A nanobody against a PilZ domain-containing protein, step by step

The target was a PilZ domain-containing protein from Alphaproteobacteria.

Target sequence: MSLISRLLDHLRSGDMPEERQAARASRPVLEVEIGGYTHRARDWSAGGACIEGFAEAIAIGNILSGRLSWANDRRKLAFTAEVMRLDPGGAVALRWLDLPLAFQQEMEAHIG

Starting nanobody, numbered sequentially rather than by an antibody scheme: EVQLVESGGGLVKPGGSLRLSCAASGFTFSFFIMAWFRQAPGKEREFVSAIDAAGSSDYADSVKGRFTISRDNAKNSLYLQMNSLRAEDTAVYYCARLNRLNRRGLQGGFDYWGQGTLVTVSS

Modelled complex:
């Protein structure tokens, strides 16, 4: 089942995705591509990320989609995320709604 | 101001093809998951297809293999290629933007809708 199909199933059923509780890290650097622009995460976890320098008009609750990669890694994988918080100065807190299993495993391995 | 404007509808014979377009403005199109819905006369609006910013897609079973959703983020445009059209595909087709999760069913997650474009499949 594709990431978008899982998200749509949550909407159909009214069941919300489970939140992932995880420690946060700033290294290795996670790159988050949204809207054709790549943002470096200030920090990230298996549950979400905070990105800075986000200038576009968005709202808390919005669902965004894009691609993730580790810095200097050519592999990019799709994600979807919900906007949880907007901070002054363009920082955005995201909660992953769909995170590829490979990235989840890599994030957990880096944190230990 | 968010606007979604559909075009490309018309009259087509069974077995024919049409391509629908949706021009988006007033928001950053490339951030959002977009979808097509349709509503036949006397029926409730139903899901047709959705596509995320990375190009991953999903389809209603009734249209799989016949319809293809696509998007062009540089042109702020969403498309639906409809092949092998059947009388049952006759409907007004709507472009919609996914906004947020909620508990109001599939349609409740979509906050902006176009005015629709009519597709009629008839001999």
């Amino acid at each position: 089942m594709s990431l978008i199909s899982r998200l749509l199933d949550h909407l159909r059923s009214g069941d919300m995705p489970e939140e992932r509780q995880a420690a946060r890290a700033s290294r290795p650097v996670l790159e988050v591509e949204i809207g054709g622009y790549t943002h470096r995460a200030r920090d990230w976890s298996a549950g979400g990320a905070c990105i800075e320098g986000f200038a576009e008009a968005i709202a808390i609750g919005n669902i965004l989609s894009g691609r993730l990669s580790w810095a200097n890694d050519r592999r990019k994988l799709a994600f979807t995320a919900e906007v949880m918080r907007l901070d002054p100065g363009g920082a955005v807190a995201l909660r992953w709604l769909d995170l590829p299993l490979a990235f989840q495993q890599e994030m957990e391995a880096h944190i230990g | 101001e968010v606007q979604l404007v559909e075009s490309g509808g018309g009259l087509v014979k069974p077995g024919g093809s049409l391509r629908l377009s949706c021009a988006a403005s007033g928001f950053t199109f490339s951030f959002f998951i977009m979808a097509w819905f349709r509503q036949a006369p006397g029926k409730e609006r139903e899901f047709v297809s959705a596509i995320d910013a990375a190009g991953s897609s999903d389809y209603a079973d009734s249209v799989k293999g016949r319809f293809t959703i696509s998007r062009d983020n540089a042109k702020n445009s969403l498309y639906l290629q409809m092949n092998s059209l059947r009388a049952e595909d006759t409907a007004v087709y709507y472009c919609a933007r996914l906004n947020r999760l909620n508990r109001r069913g599939l349609q409740g997650g979509f906050d902006y809708w176009g005015q629709g474009t009519l597709v009629t499949v008839s001999s």

All structures and binding effects described here were computed; none were measured.

Step 1. Changing S to G at binder position 30, in CDR1, improved predicted binding. The serine had rested against target G35, whereas the glycine only grazed target G35 and S65. The contacts did not explain the gain, although glycine's backbone freedom may have helped the loop settle. This variant became the parent sequence, the design on which further changes were made.

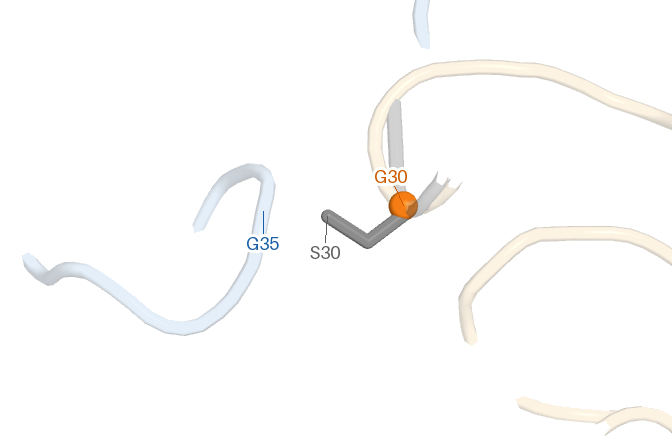
S to G at position 30 beside target G35, with the old side chain in gray, the new residue in orange and the target in blue. These views use one predicted model apiece and draw its polar contacts as dashes; only those that persist from model to model count as bonds in the text.

Step 2. With D changed to L at position 52, in CDR2, the design scored far below the parent sequence. The aspartate had made only faint contact with target I4 and S65; leucine packed against both and against target L3. In CDR3, however, binder R100 lost target G61 and binder R103 lost target M16. Those losses may have outweighed the local packing, and the change was dropped.

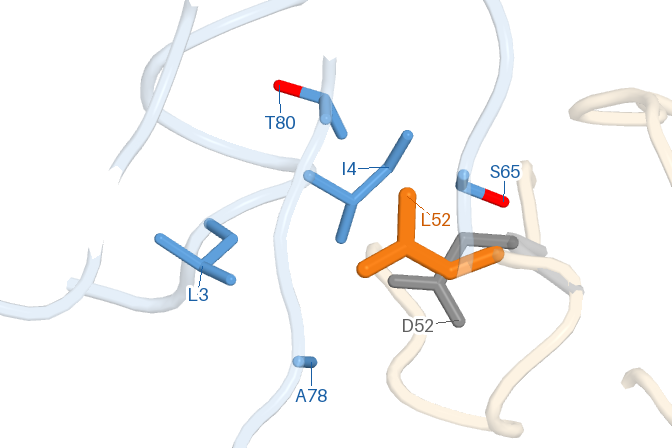
D to L at position 52, with target L3, I4, S65, A78 and T80.

Step 3. I to P at position 51, in CDR2, reduced predicted binding. Isoleucine had merely brushed target I4, as proline did target L3, but the binder shifted on the target. Despite new contacts elsewhere, binder F31 lost its backbone hydrogen bond with target S65 and its packing against target L64. Proline lacks an amide hydrogen and restricts the backbone, so it may have distorted the support for the loops. I51 stayed.

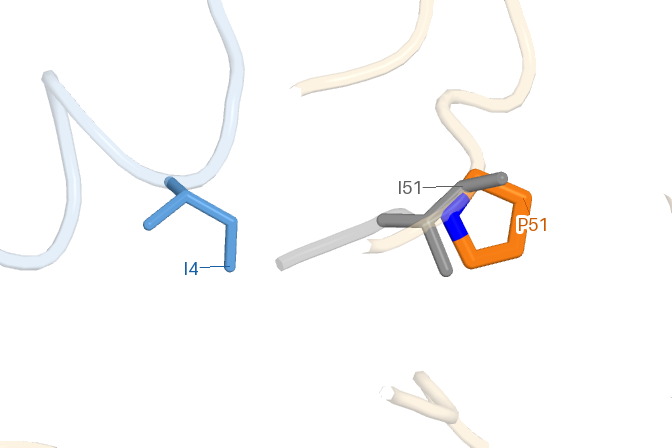
I to P at position 51, near target I4.

Step 4. N to Y at position 102, in CDR3, was expected to reduce affinity sharply. The asparagine had lightly touched target L11 and M16. Tyrosine lay against M16 and hydrogen-bonded to target E82, while binder L101 and R103 both lost their packing with M16. The ring seemed to gain its contacts at its neighbours' expense, and it was not kept.

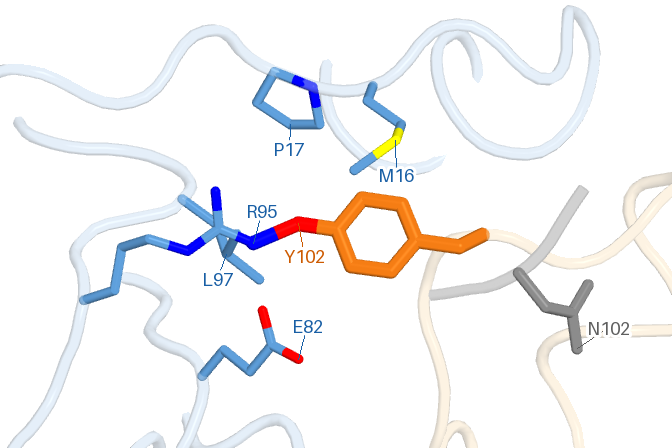
N to Y at position 102, with target M16, P17, E82, R95 and L97.

Step 5. Changing L to Q at position 106, in CDR3, greatly reduced predicted binding. Leucine had covered L8, L11 and R12 on a target helix, whereas glutamine found no stable partner. Binder L98 also lost target L11, and binder D58 lost target L8. New polar contacts, including a salt bridge from binder R103 to target E82, apparently could not replace this hydrophobic packing. The parent sequence kept L106.

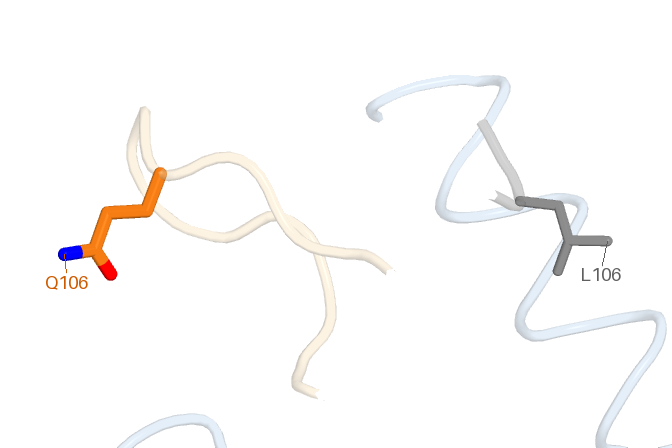
L to Q at position 106, with the old binder laid onto the new pose and no target residue near enough to draw.

Step 6. I to Y at position 33, in CDR1, scored far below the parent sequence. Isoleucine had packed against target S65, but the tyrosine variant could not be placed reliably on the target, leaving no new contacts to interpret. One plausible reading was that the ring was too bulky for the space beside the target strand. The change was discarded.

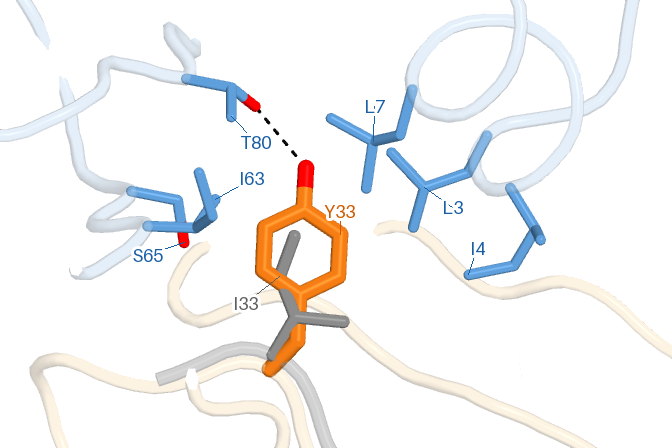
I to Y at position 33, with target L3, I4, L7, I63, S65 and T80.

Step 7. F to A at position 31, in CDR1, was expected to enhance affinity. Phenylalanine had contacted target I34, G35, F54, E56, I58 and L64; alanine gave up that packing but preserved the backbone hydrogen bond with target S65. Binder T28, F32 and I33 gained packing against target E56, L64 and L3, respectively, though binder F47 and D58 lost helix contacts. Removing the ring may have let the rest of CDR1 sit better. A31 joined G30 in the parent sequence.

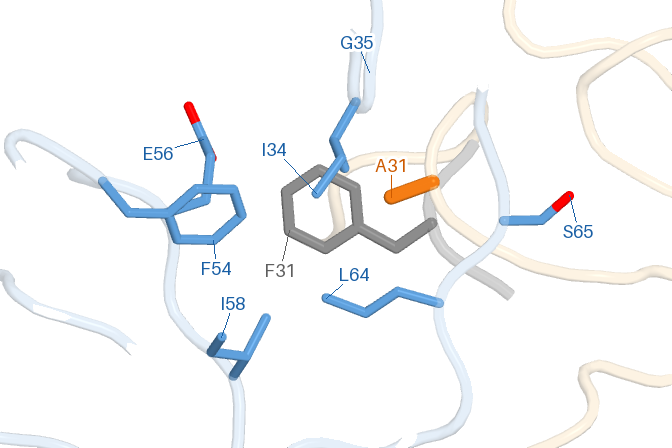
F to A at position 31, with target I34, G35, F54, E56, I58, L64 and S65.

Step 8. After N was changed to W at position 102, predicted binding fell steeply. Asparagine had only skimmed target L11, and the tryptophan variant yielded no trustworthy binding arrangement. Together with the tyrosine in step 4, this suggested that a lightly contacting position could still be a poor home for a large aromatic ring. N102 remained.

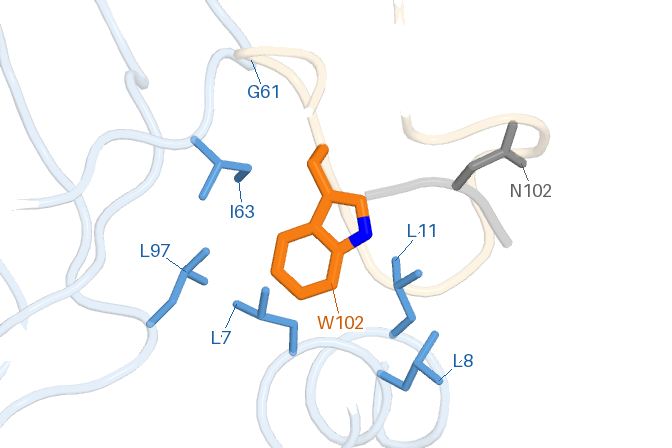
N to W at position 102, with the variant laid onto the earlier design's pose near target L7, L8, L11, G61, I63 and L97.

Step 9. A to Y at position 53, in CDR2, left predicted binding essentially unchanged. Tyrosine retained alanine's packing and backbone hydrogen bond with target S65, added packing against target E33, G66 and R67, and hydrogen-bonded to E33. The cost of ordering a large side chain and stripping water from polar groups may have offset these additions. The parent sequence kept alanine.

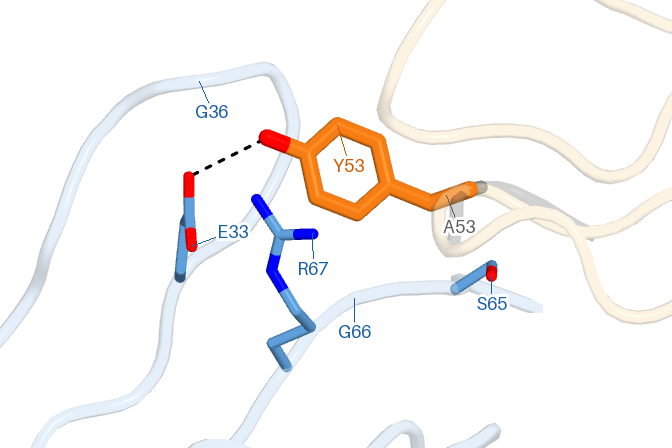
A to Y at position 53, with target E33, G36, S65, G66 and R67.

Step 10. The change of F to S at position 32, in CDR1, scored below the parent sequence. Phenylalanine had leaned on target L64, while serine made no lasting contact, and several binder contacts moved from target L3 and I4 toward L8 and S65. A small polar side chain probably could not cover L64 as the ring had. Unlike its neighbour at position 31, this phenylalanine was retained.

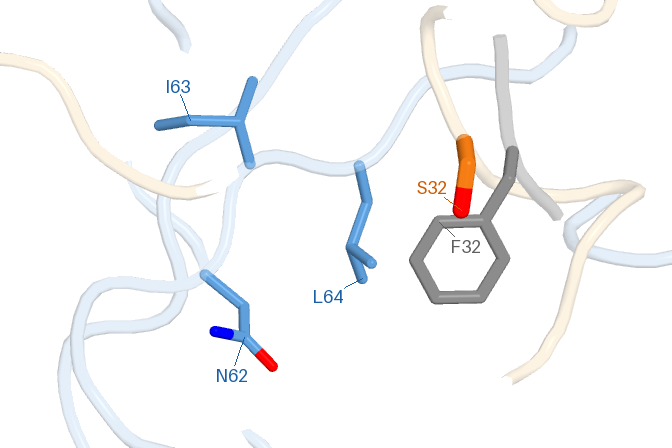
F to S at position 32, with target N62, I63 and L64.

Step 11. A to G at position 54, in CDR2, was expected to reduce affinity. Alanine had packed against target A78; glycine lost that contact and only just reached target S65. Removing the methyl group may have cost a small hydrophobic contact and loosened the loop, and A54 stayed.

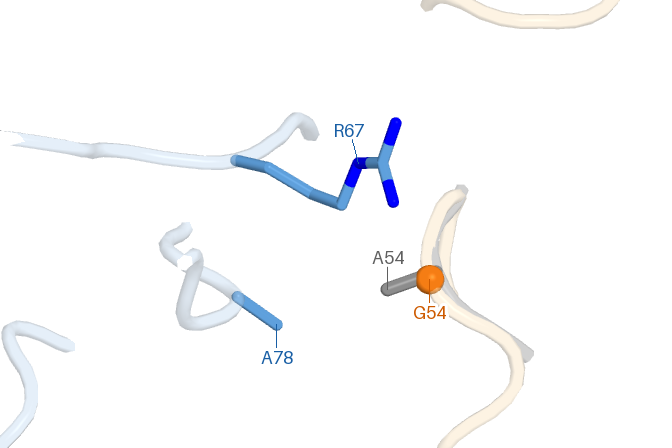
A to G at position 54, with target R67 and A78.

Step 12. Changing S to D at position 56, in CDR2, improved predicted binding. Both residues sat at the margin, serine grazing target L3 and aspartate grazing target I4 and A78. Elsewhere, binder I33 moved from target L3 to S65, framework residue F47 moved from target I4 to L8, and binder D58 regained a hydrogen bond to target S5. With no salt bridge seen for the aspartate, the benefit was probably indirect. D56 entered the parent sequence.

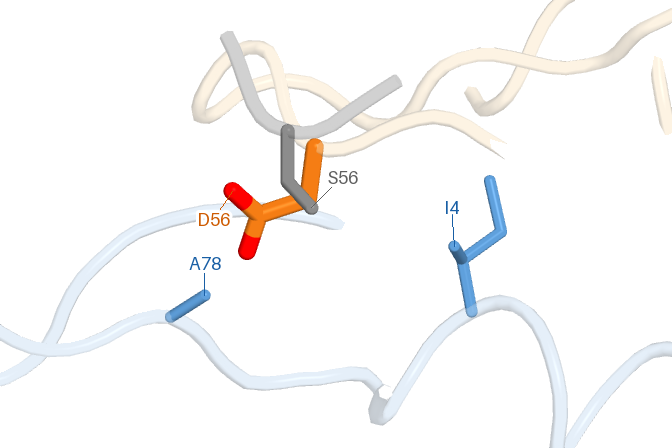
S to D at position 56, with target I4 and A78.

Step 13. D to L at position 52, now made alongside A31 and D56, scored about level with the parent sequence. Leucine replaced the aspartate's glancing contacts at target I4, S65 and A78 with packing against target I4 and T80. The CDR3 losses of step 2 did not recur, suggesting that the effect of this change depended on the surrounding sequence. The parent sequence stayed as it was.

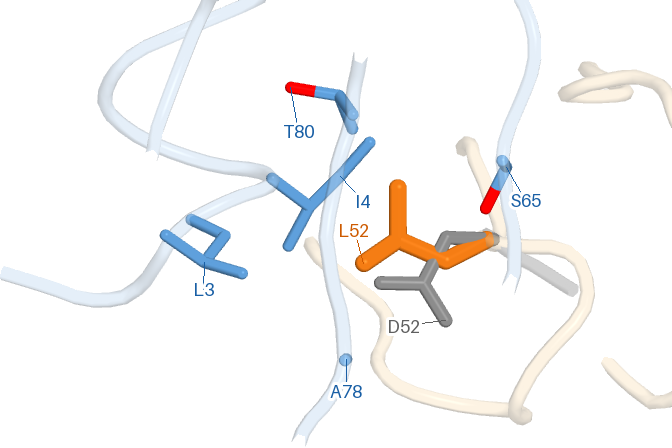
D to L at position 52, with target L3, I4, S65, A78 and T80.

Step 14. D to L at position 52 and L to I at position 101, made together, scored above the parent sequence. Where aspartate had made little contact, L52 packed against target I4, S65 and T80. In CDR3, I101 held on to target L11, M16 and I63 but exchanged target P17 and L97 for H10 and G14. Binder I33 also gained target L7, I63 and L64. Because L52 alone had been neutral in step 13, the gain seemed to require I101, either by itself or in concert with L52; its branching may have fitted the end of the helix better. Both changes were carried forward.

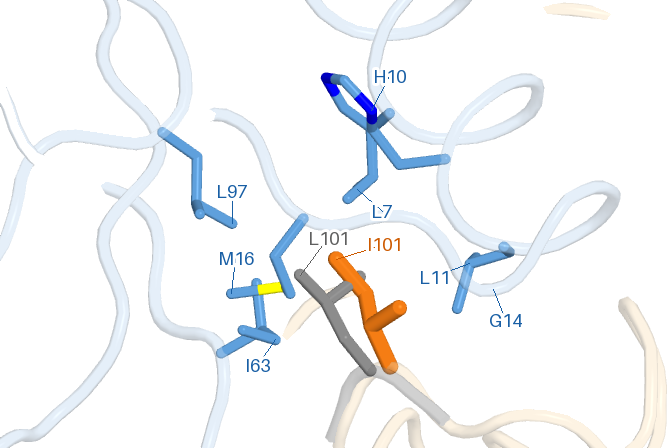
L to I at position 101, with target L7, H10, L11, G14, M16, I63 and L97.

Step 15. With L changed to I at position 106, predicted binding was about the same. Leucine had packed against target L11, and isoleucine reached both L11 and target R12. Set beside the glutamine of step 5, this suggested that hydrophobic character mattered more here than exact shape. L106 was left in place.

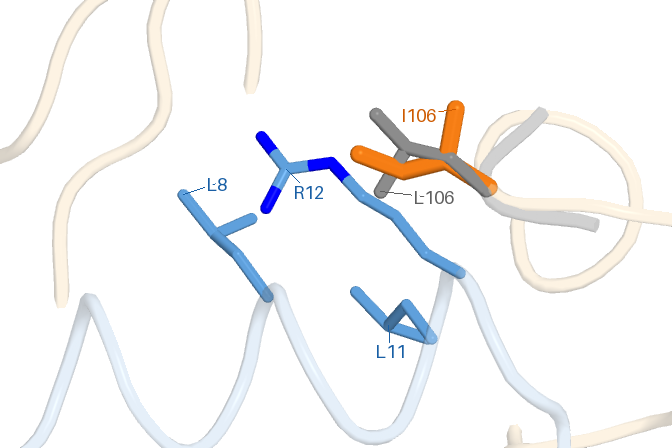
L to I at position 106, with target L8, L11 and R12.

Step 16. Reverting D to S at position 56 reduced predicted binding. Aspartate had brushed target I4 and A78, and serine brushed only I4. Beyond this site, binder I33 lost target L64, and binder L52 lost target S65 and T80. As in step 12, the aspartate appeared to help by influencing how other residues sat, and it was kept.

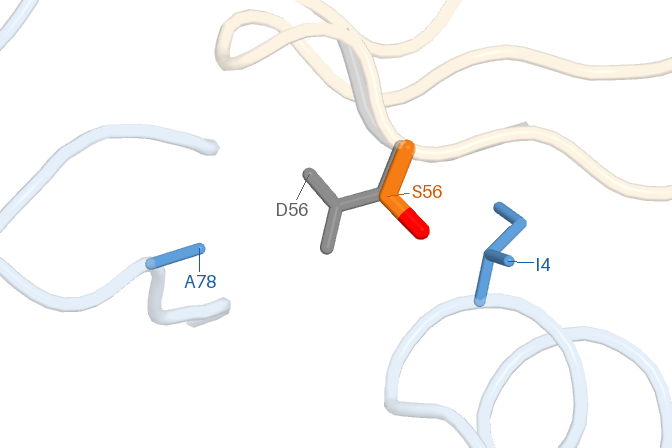
D to S at position 56, with target I4 and A78.

Step 17. G to F at position 105, in CDR3, was expected to reduce affinity greatly. Glycine had lain just within reach of target L11 and R12, yet phenylalanine formed no persistent contact, and binder I33 lost target L7, I63 and L64. The loop may have needed glycine's small size or flexibility to seat the binder. The change was rejected.

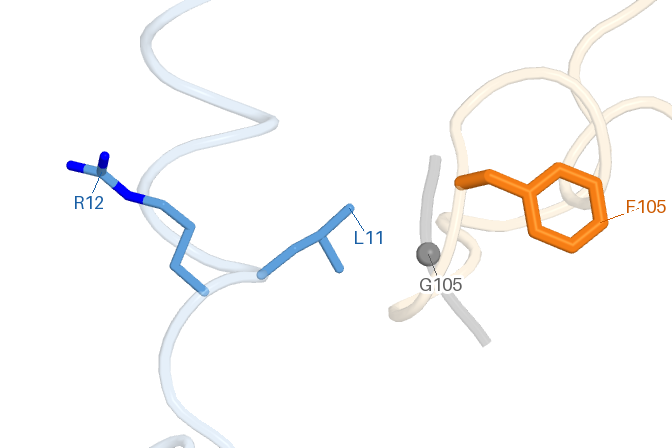
G to F at position 105, with target L11 and R12.

The best design overall came from step 14. It carried S to G at position 30, F to A at 31, D to L at 52, S to D at 56 and L to I at 101. It scored far above the starting nanobody, and its interface was predicted with confidence.

Final sequence: EVQLVESGGGLVKPGGSLRLSCAASGFTFGAFIMAWFRQAPGKEREFVSAILAAGDSDYADSVKGRFTISRDNAKNSLYLQMNSLRAEDTAVYYCARLNRINRRGLQGGFDYWGQGTLVTVSS

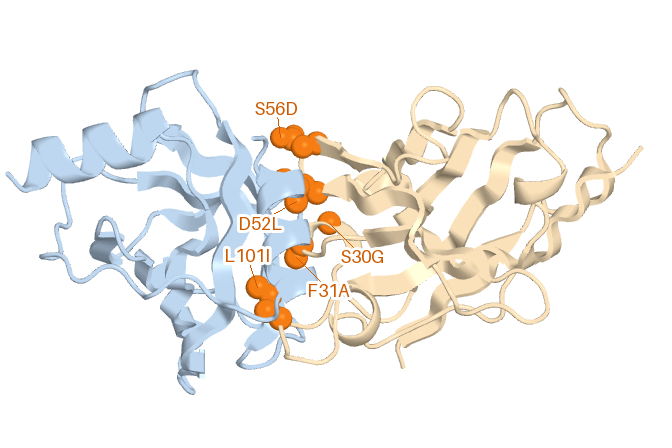
The final complex, with the target in pale blue, the binder in pale orange and the side chains that differ from the start as orange spheres.

For this target, the predictions favored a binder that paired with the strand around target I63 and S65 while covering the nearby hydrophobic helix. Backbone hydrogen bonds linked binder A31 and A53 to target S65, binder A54 to target R67, and binder N99 to target I63. Polar binder residues T28, D58 and N99 added hydrogen bonds to target E56, S5 and N62, respectively. Aliphatic side chains at binder positions 33, 52, 98, 101 and 106 covered target I4, L7, L11 and I63, while binder F32 and F47 supplied rings against target L64 and L8.

The predictions also favored small residues at binder positions 30, 31 and 105, alanine over glycine at 54, and aspartate over serine at 56; L52 was part of a gain only alongside A31, D56 and I101. They argued against the aromatic rings tried at 33, 102 and 105, proline at 51, and polar replacements at 32 and 106. Extra contacts at a changed residue were a poor guide by themselves and had to be weighed against what happened across the rest of the interface.